# Antibody edits against ribosomal protein L30

The target, 50S ribosomal protein L30 from Candidatus Woesearchaeota: MAKKKEISEELKLLKEKVKDGKAILGTERVLKQLRLGNLDRIFLASNCPSEVKKDLTINAGLVGATLIDLELSNEELGVLCKKNFFITVLGIVKE

The starting antibody Fv: VH: EVQLEESGGGLVTPGGSLRLSCAASGYDLYDARLSWVRQTPEKRLEWVAFILEVLDLISYPDTVKGRFTISRDDAKNTLYLQMSSLQSEDTAMYYCTRTRSYRKYYWGRGTTLTVSS VL: QAVVTQESALTTSPGETVTLTCRSSTGDGPAARRMNWVQEKPDHLFTGLIGAMAKRLAGVPVRFSGSLIGGKAALTITGAQTEDEAIYFCALNPLSYWVFGGGTKLTVL

Here is the predicted structure of the unmutated complex.
Amino acid sequence: MAKKKEISEELKLLKEKVKDGKAILGTERVLKQLRLGNLDRIFLASNCPSEVKKDLTINAGLVGATLIDLELSNEELGVLCKKNFFITVLGIVKE
Amino acid sequence: EVQLEESGGGLVTPGGSLRLSCAASGYDLYDARLSWVRQTPEKRLEWVAFILEVLDLISYPDTVKGRFTISRDDAKNTLYLQMSSLQSEDTAMYYCTRTRSYRKYYWGRGTTLTVSS
Amino acid sequence: QAVVTQESALTTSPGETVTLTCRSSTGDGPAARRMNWVQEKPDHLFTGLIGAMAKRLAGVPVRFSGSLIGGKAALTITGAQTEDEAIYFCALNPLSYWVFGGGTKLTVL
């Protein structure tokens, strides 16, 4: 119940921010903006490489950004964002 | 841990209707890849319904389209398969499945549907 | 409509290496990358073995491996064991649907 609501809320937020043009797509772009402290939260596809996840976890911790592990694969995350390419990492810009 | 338990199978005459249930535990259905798969008496596996709600994806093969409807009830954490216009070819063991990309597949123990006059 | 084709039966012995193959009628490289392998043992026990991109799924013994060879998917069991006697299904799984092969009955004598 509580876990179900939390994940649904995060995914609904993700969809809204992508629609509003407030999402950063791609590992290198997200890492860059994350290090600058410009991201509120980041989302990782379920098949994100472990080394990439490790690096992002460390950097998110340093700047206080929330890290969300998704069940969705990088292909499915691409579909969610209405892109014709795979998305492994996505970040949400601070307001 | 994810567990899937099917129920609702039984004996139905041709043209009848039946709803199968799949109790899912432990996870939010919104982002779960959920399917109904059946195994015929000839041991052939056939996919019959798919849902991934977060992507607005619901799909069916042509053999059951219009007759079968997959749905879910978030409050009960349950997946359904509503079947109508049943024919002998629909006789099978029906399984509820959930796949985790690149991690683990979850497969129920199945529930039997027999369509016989 | 895609058709997924597998050997109907294969026989091996304990300790031997055996390879099962799987071909999609629509496909070469891209289709082979979306092939999955599922094991069925008695009493309708289904277990996923290999997922997309020939990735071994969690908890699956290392003797099971997947490979992609020129539009074909292959499942190799290195050092087959008697408990590996089962029916092995290959399945094409694009984003939102499944196409199953007819299954390969593996006998381990």
């Amino acid at each position: 119940m509580a876990k179900k609501k939390e994940i649904s809320e995060e995914l609904k937020l993700l969809k809204e921010k992508v629609k509003d043009g407030k999402a950063i797509l791609g590992t290198e772009r997200v890492l860059k903006q994350l290090r600058l402290g410009n991201l509120d939260r980041i989302f990782l596809a379920s098949n994100c490489p472990s080394e990439v996840k490790k690096d992002l976890t460390i950097n998110a911790g340093l700047v206080g950004a929330t890290l969300i592990d998704l069940e969705l694969s990088n292909e499915e995350l691409g579909v969610l964002c209405k892109k014709n390419f795979f998305i492994t990492v996505l970040g949400i810009v601070k307001e | 841990e994810v567990q899937l338990e099917e129920s609702g199978g039984g004996l139905v005459t041709p043209g009848g209707s039946l709803r199968l249930s799949c109790a899912a535990s432990g996870y939010d259905l919104y982002d779960a890849r959920l399917s109904w798969v059946r195994q015929t008496p000839e041991k052939r596996l056939e996919w019959v319904a798919f849902i991934l709600e977060v992507l607005d994806l619901i799909s069916y093969p042509d053999t059951v389209k219009g007759r079968f409807t997959i749905s879910r009830d978030d409050a009960k954490n349950t997946l359904y398969l509503q079947m109508s216009s049943l024919q002998s070819e629909d006789t099978a063991m029906y399984y509820c499945t959930r796949t985790r990309s690149y991690r683990k597949y979850y497969w129920g123990r199945g529930t039997t549907l027999t369509v016989s006059s | 409509q895609a058709v997924v084709t597998q050997e109907s039966a294969l026989t091996t012995s304990p300790g031997e290496t055996v390879t099962l193959t799987c071909r999609s009628s629509t496909g070469d490289g891209p289709a082979a990358r979306r092939m999955n392998w599922v094991q069925e043992k008695p009493d309708h026990l289904f277990t996923g073995l290999i997922g997309a991109m020939a990735k071994r799924l969690a908890g699956v013994p290392v003797r099971f491996s997947g490979s992609l060879i020129g539009g074909k998917a292959a499942l190799t069991i290195t050092g087959a064991q008697t408990e590996d006697e089962a029916i092995y299904f290959c399945a094409l799984n694009p984003l939102s649907y499944w196409v199953f092969g007819g299954g390969t009955k593996l006998t381990v004598l």

The target site joins a helical stretch (K4, S8, L11, K12, K15) to an acidic patch (E71, E75, E76) bordered by hydrophobic L72, V79 and L80. Antibody residues are marked VH or VL and numbered sequentially along each chain; unmarked residues are the target's. All structures and binding outcomes here are computed, not measured. Each design is compared with the parent, the best design so far.

## Around E75 and E76

Problem: Is VH L52→R, in CDR-H2, likely to hurt the interaction with the target?

Solution: No, predicted binding stays about the same. The leucine packs against E76, whereas arginine forms a salt bridge with it. Other bridges appear (VH D56 to K15 and K82, VH R103 to E71), but packing on L72, V79 and N47 is lost, so gains and losses may cancel.

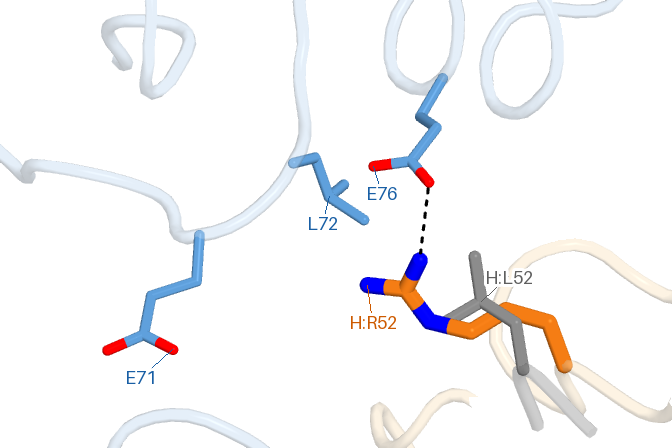
VH L52→R near E71, L72 and E76, with the old side chain gray, the new one orange and target residues blue. Each close-up shows one of several predicted models, with close polar atoms joined by dashes; some don't hold up in repeat predictions, and the text doesn't count them.

Problem: Judge VL L95→N, in CDR-L3: does binding drop?

Solution: Yes, predicted binding drops sharply. The leucine rests against E76, and the variant cannot be placed reliably on the target. Shorter, polar asparagine may cover the glutamate's carbon chain poorly.

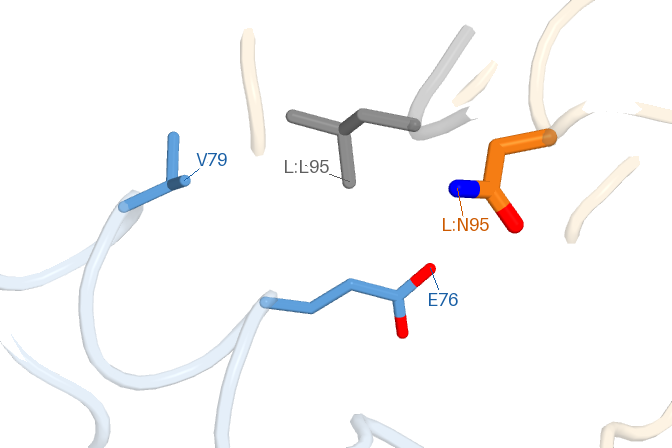
VL L95→N near E76 and V79.

Problem: Would VH L55→M, in CDR-H2, make a stronger or weaker candidate?

Solution: Much weaker, by prediction. The leucine nestles against E76, V79 and L80; with methionine, no dependable complex emerges. Both are hydrophobic, so shape probably matters here.

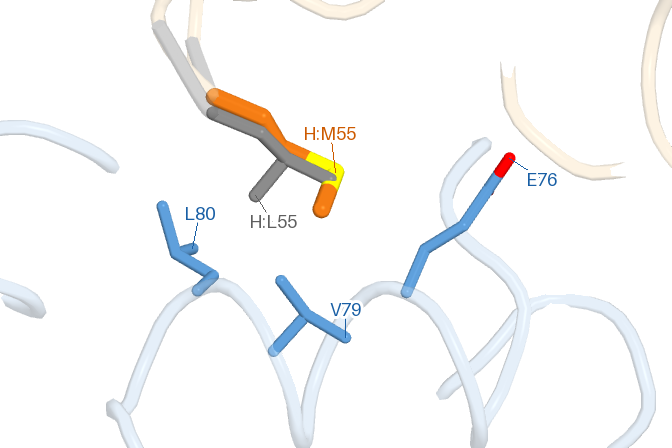
VH L55→M near E76, V79 and L80.

Problem: For VL R34→N, in CDR-L1, which way does binding move?

Solution: Neither way, to judge from the prediction. The salt bridge to E75 disappears and asparagine finds no lasting partner, while VH D56 pairs with K15. The E75 bridge seems dispensable.

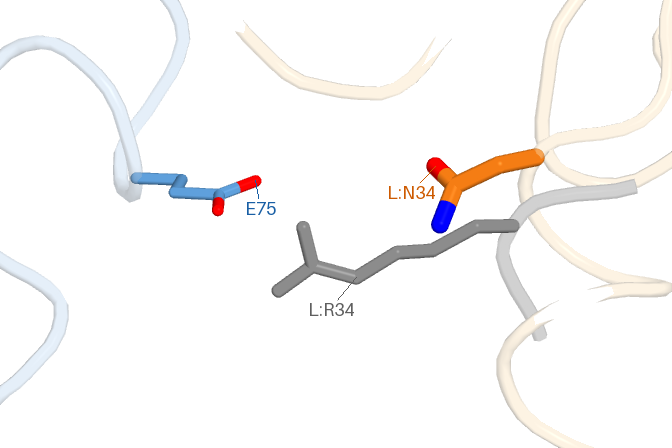
VL R34→N near E75.

## The heavy-chain loops

Problem: Is VH S101→G, in CDR-H3, likely to hurt the interaction?

Solution: Yes, it is predicted to hurt. Serine lies against S73, and the variant's placement is uncertain. Glycine removes the side chain and frees the backbone, which may unsettle the loop.

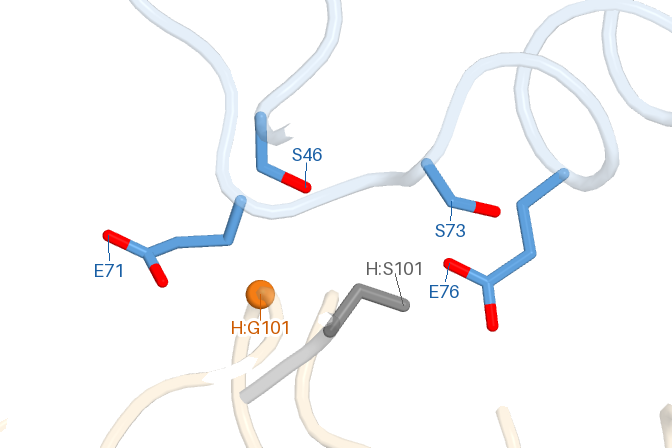
VH S101→G near S46, E71, S73 and E76.

Problem: Judge VH Y30→F, in CDR-H1: does binding drop?

Solution: Yes, computed binding drops. Tyrosine lies across S8, L11 and K12, and the variant gives no trustworthy pose. Only the hydroxyl is removed, which suggests it matters, though the contacts do not show why.

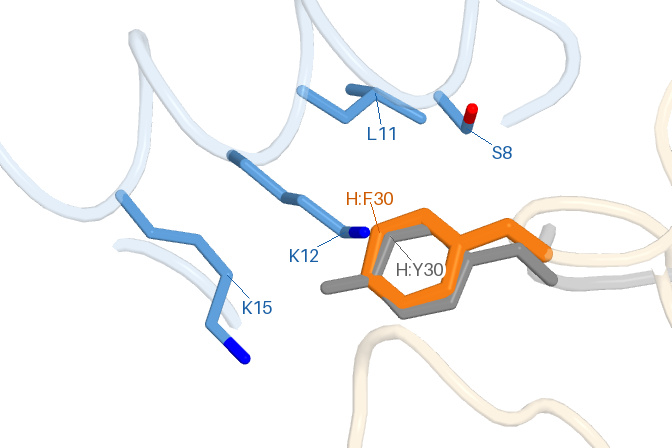
VH Y30→F near S8, L11, K12 and K15.

Problem: Would VH R98→K/T99→H/R100→T, in CDR-H3, make a stronger or weaker candidate?

Solution: Weaker, the prediction suggests. In the parent, both arginines form salt bridges with E71 and VH T99 just grazes it. The variant's contacts are too uncertain to read. Less positive charge beside E71 is a plausible cause, but no single edit can be blamed.

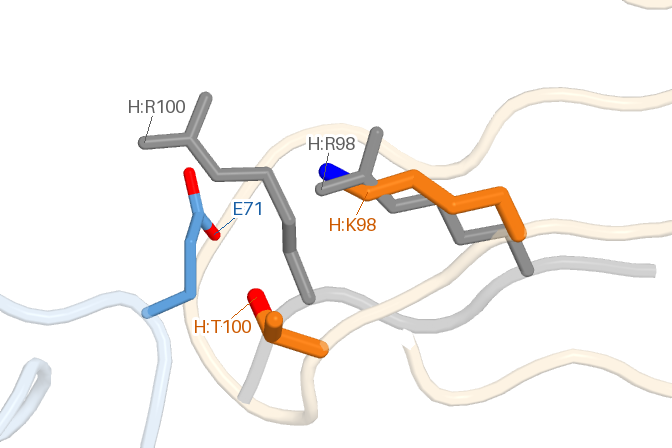
VH R98→K and R100→T near E71.

Problem: For VH R100→K alone, which way does binding move?

Solution: There is no clear predicted change. Lysine still packs on E71 but loses the salt bridge. Elsewhere, VH D56 pairs with K15 and VH D28 loses its hydrogen bond to S8. Keeping a positive charge near the acidic patch may be enough.

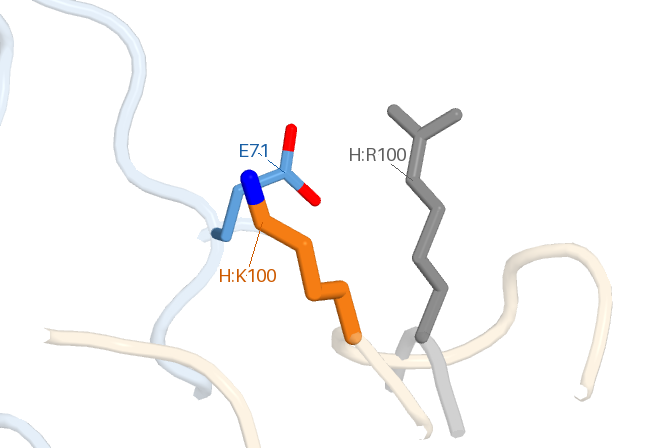
VH R100→K near E71.

Problem: Is VH L52→M likely to hurt the interaction?

Solution: No, it is predicted to help, and this design becomes the parent. Methionine packs on E76 as leucine does. VH D56 bridges to K15 and VH R103 to E71, while VH V54 leaves L72 and VL L95 leaves E76. Both bridges also appear with VH L52→R, which brings no gain, so a flexible, uncharged side chain may simply fit better here.

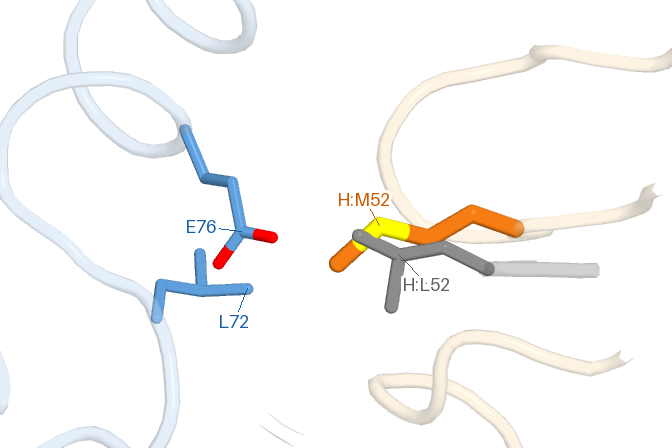
VH L52→M near L72 and E76.

Problem: Judge VH Y102→P/R103→K, in CDR-H3, together with VL S96→T, in CDR-L3: does binding drop?

Solution: No, predicted binding climbs, and all three edits pass into the new parent. Proline gives up tyrosine's hydrogen bond and packing with N47, lysine keeps the E71 salt bridge, and VL position 96 has no stable contact either way. VL L95 returns to E76, VH R100 stops packing on E71, and VH D31 comes near the like-charged E71. Proline might stiffen the loop usefully, but the credit belongs to the set.

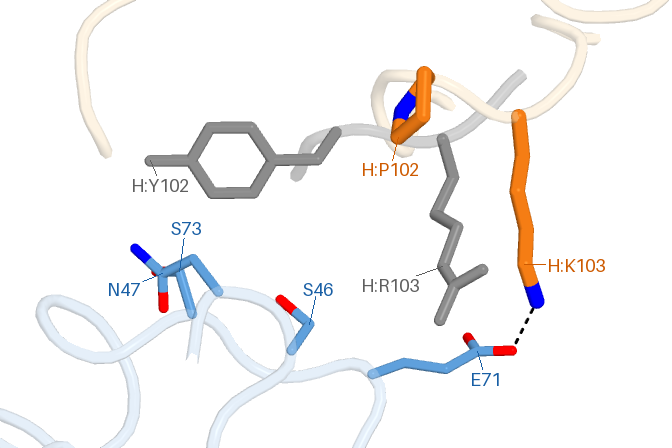
VH Y102→P and R103→K near S46, N47, E71 and S73.

## CDR-H3 and the acidic patch

Problem: Would VH R100→Y/S101→G with VL D28→S, in CDR-L1, make a stronger or weaker candidate?

Solution: Far weaker, as modelled. In this parent, VH R100 forms a salt bridge with E76; tyrosine packs on E71 instead. Glycine only brushes E71, and VL position 28 stays out of contact. VH K103 also loses its E71 bridge, a loss that VH D31 moving away from E71 apparently does not offset. This design alone cannot separate the edits.

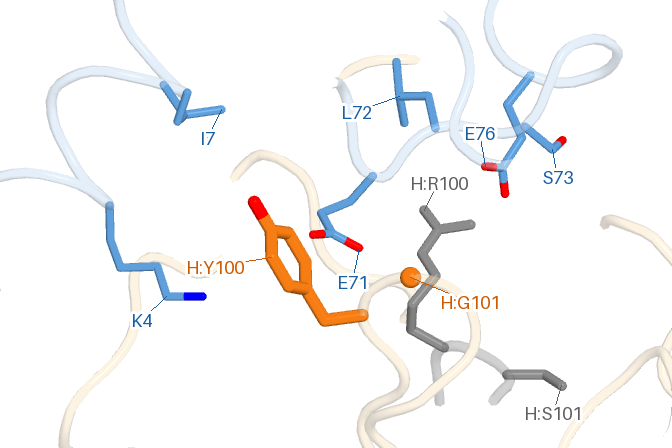
VH R100→Y and S101→G near K4, I7, E71, L72, S73 and E76.

Problem: For VH S101→G alone on this parent, which way does binding move?

Solution: Steeply downward, in the prediction. Neither serine nor glycine holds a target contact here, but VH R100 switches its salt bridge from E76 to E71. Since glycine fares poorly on both parents, serine probably helps maintain the loop's shape.

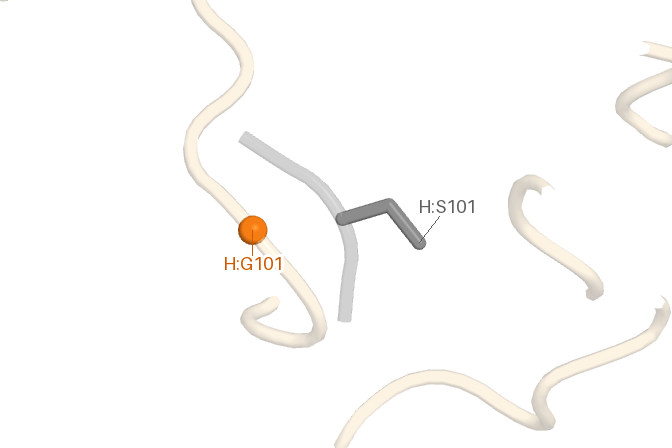
VH S101→G, with no target residue near enough to draw.

Problem: Is VH L55→I likely to hurt the interaction?

Solution: Yes, it is predicted to hurt badly. Isoleucine touches the same E76, V79 and L80, while VH M52 reaches L72 and VL L95 slides from E76 to E75. These shifts hardly explain so large a loss. Taken with the methionine result, it suggests a need for leucine's particular branching.

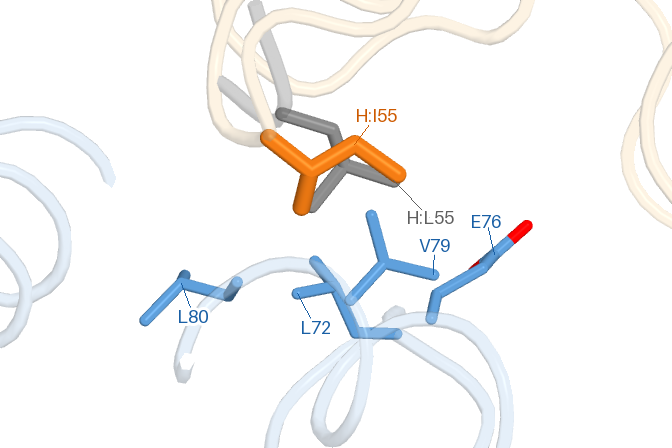
VH L55→I near L72, E76, V79 and L80.

Problem: Judge VH P102→E: does binding drop?

Solution: Yes, modelled binding drops. Neither residue has a lasting target contact, but VH R100 again trades E76 for E71. Glutamate may loosen the loop, and its negative charge may sit poorly near the acidic patch.

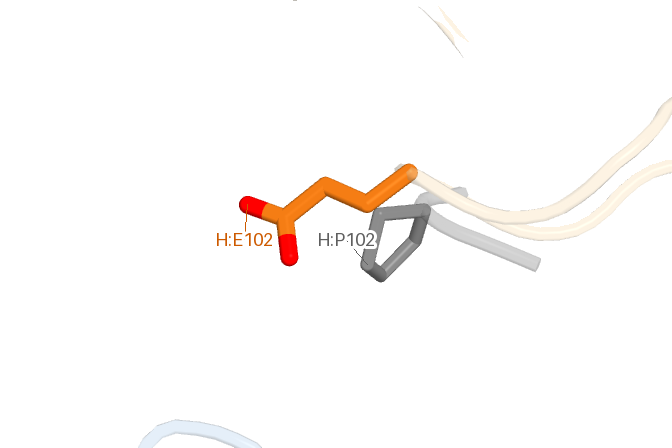
VH P102→E, with no target residue near enough to draw.

Problem: Would VL R34→K make a stronger or weaker candidate?

Solution: Neither; it is predicted to be about equivalent, and the parent stays. Lysine keeps the charge but not the E75 salt bridge. As with asparagine, losing that bridge appears to cost little.

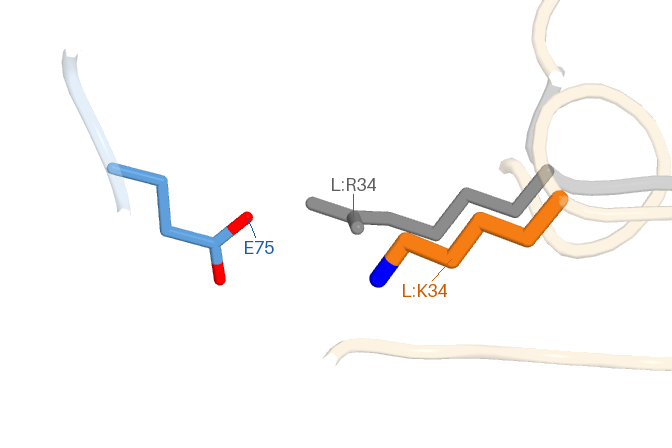
VL R34→K near E75.

Problem: For VH R100→Y alone, which way does binding move?

Solution: Far downward, by computation. The E76 salt bridge gives way to packing on E71, and VH R33 gains a hydrogen bond to the E71 backbone. A neutral ring seems a poor substitute for a positive charge between these glutamates. Either this edit or VH S101→G is enough to produce a large predicted loss.

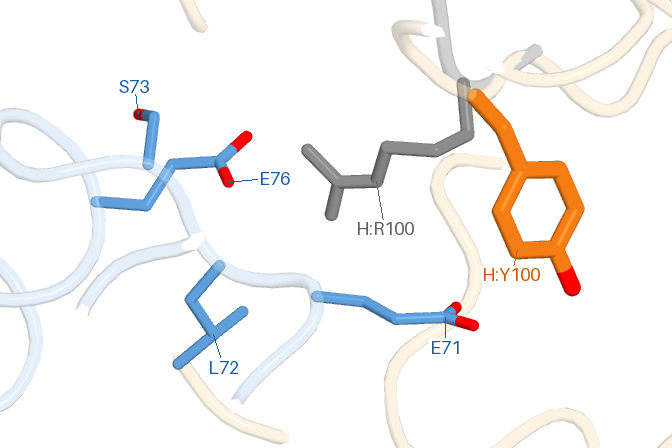
VH R100→Y near E71, L72, S73 and E76.

## What the target wants

The best design carries VH L52→M/Y102→P/R103→K and VL S96→T. It is predicted to bind far better than the start, with moderate confidence in the modelled interface.

Its sequence: VH: EVQLEESGGGLVTPGGSLRLSCAASGYDLYDARLSWVRQTPEKRLEWVAFIMEVLDLISYPDTVKGRFTISRDDAKNTLYLQMSSLQSEDTAMYYCTRTRSPKKYYWGRGTTLTVSS VL: QAVVTQESALTTSPGETVTLTCRSSTGDGPAARRMNWVQEKPDHLFTGLIGAMAKRLAGVPVRFSGSLIGGKAALTITGAQTEDEAIYFCALNPLTYWVFGGGTKLTVL

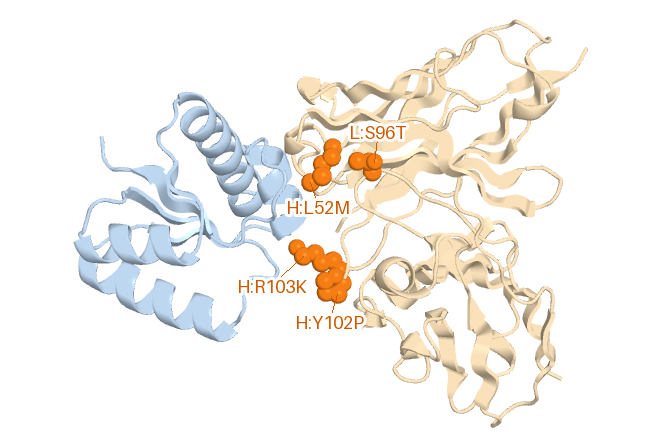
The whole complex, with the target pale blue, the binder pale orange and side chains that differ from the start as orange spheres.

The predictions favor hydrophobic cover around E76, V79 and L80: methionine at VH 52 and leucine at VH 55 and VL 95. They favor tyrosine at VH 30 against S8, L11 and K12, and positive side chains facing the acidic patch, with VH R33 and R100 at E76 and VH K103 at E71. VH D56 pairs with K15 and K82, though neither it nor VH R33 is tested by an edit. In CDR-H3, VH S101 and P102 appear to matter through shape, while VL 34 tolerates losing its E75 bridge.

The predictions argue against methionine or isoleucine at VH 55, asparagine at VL 95, phenylalanine at VH 30, tyrosine at VH 100, glycine at VH 101 and glutamate at VH 102.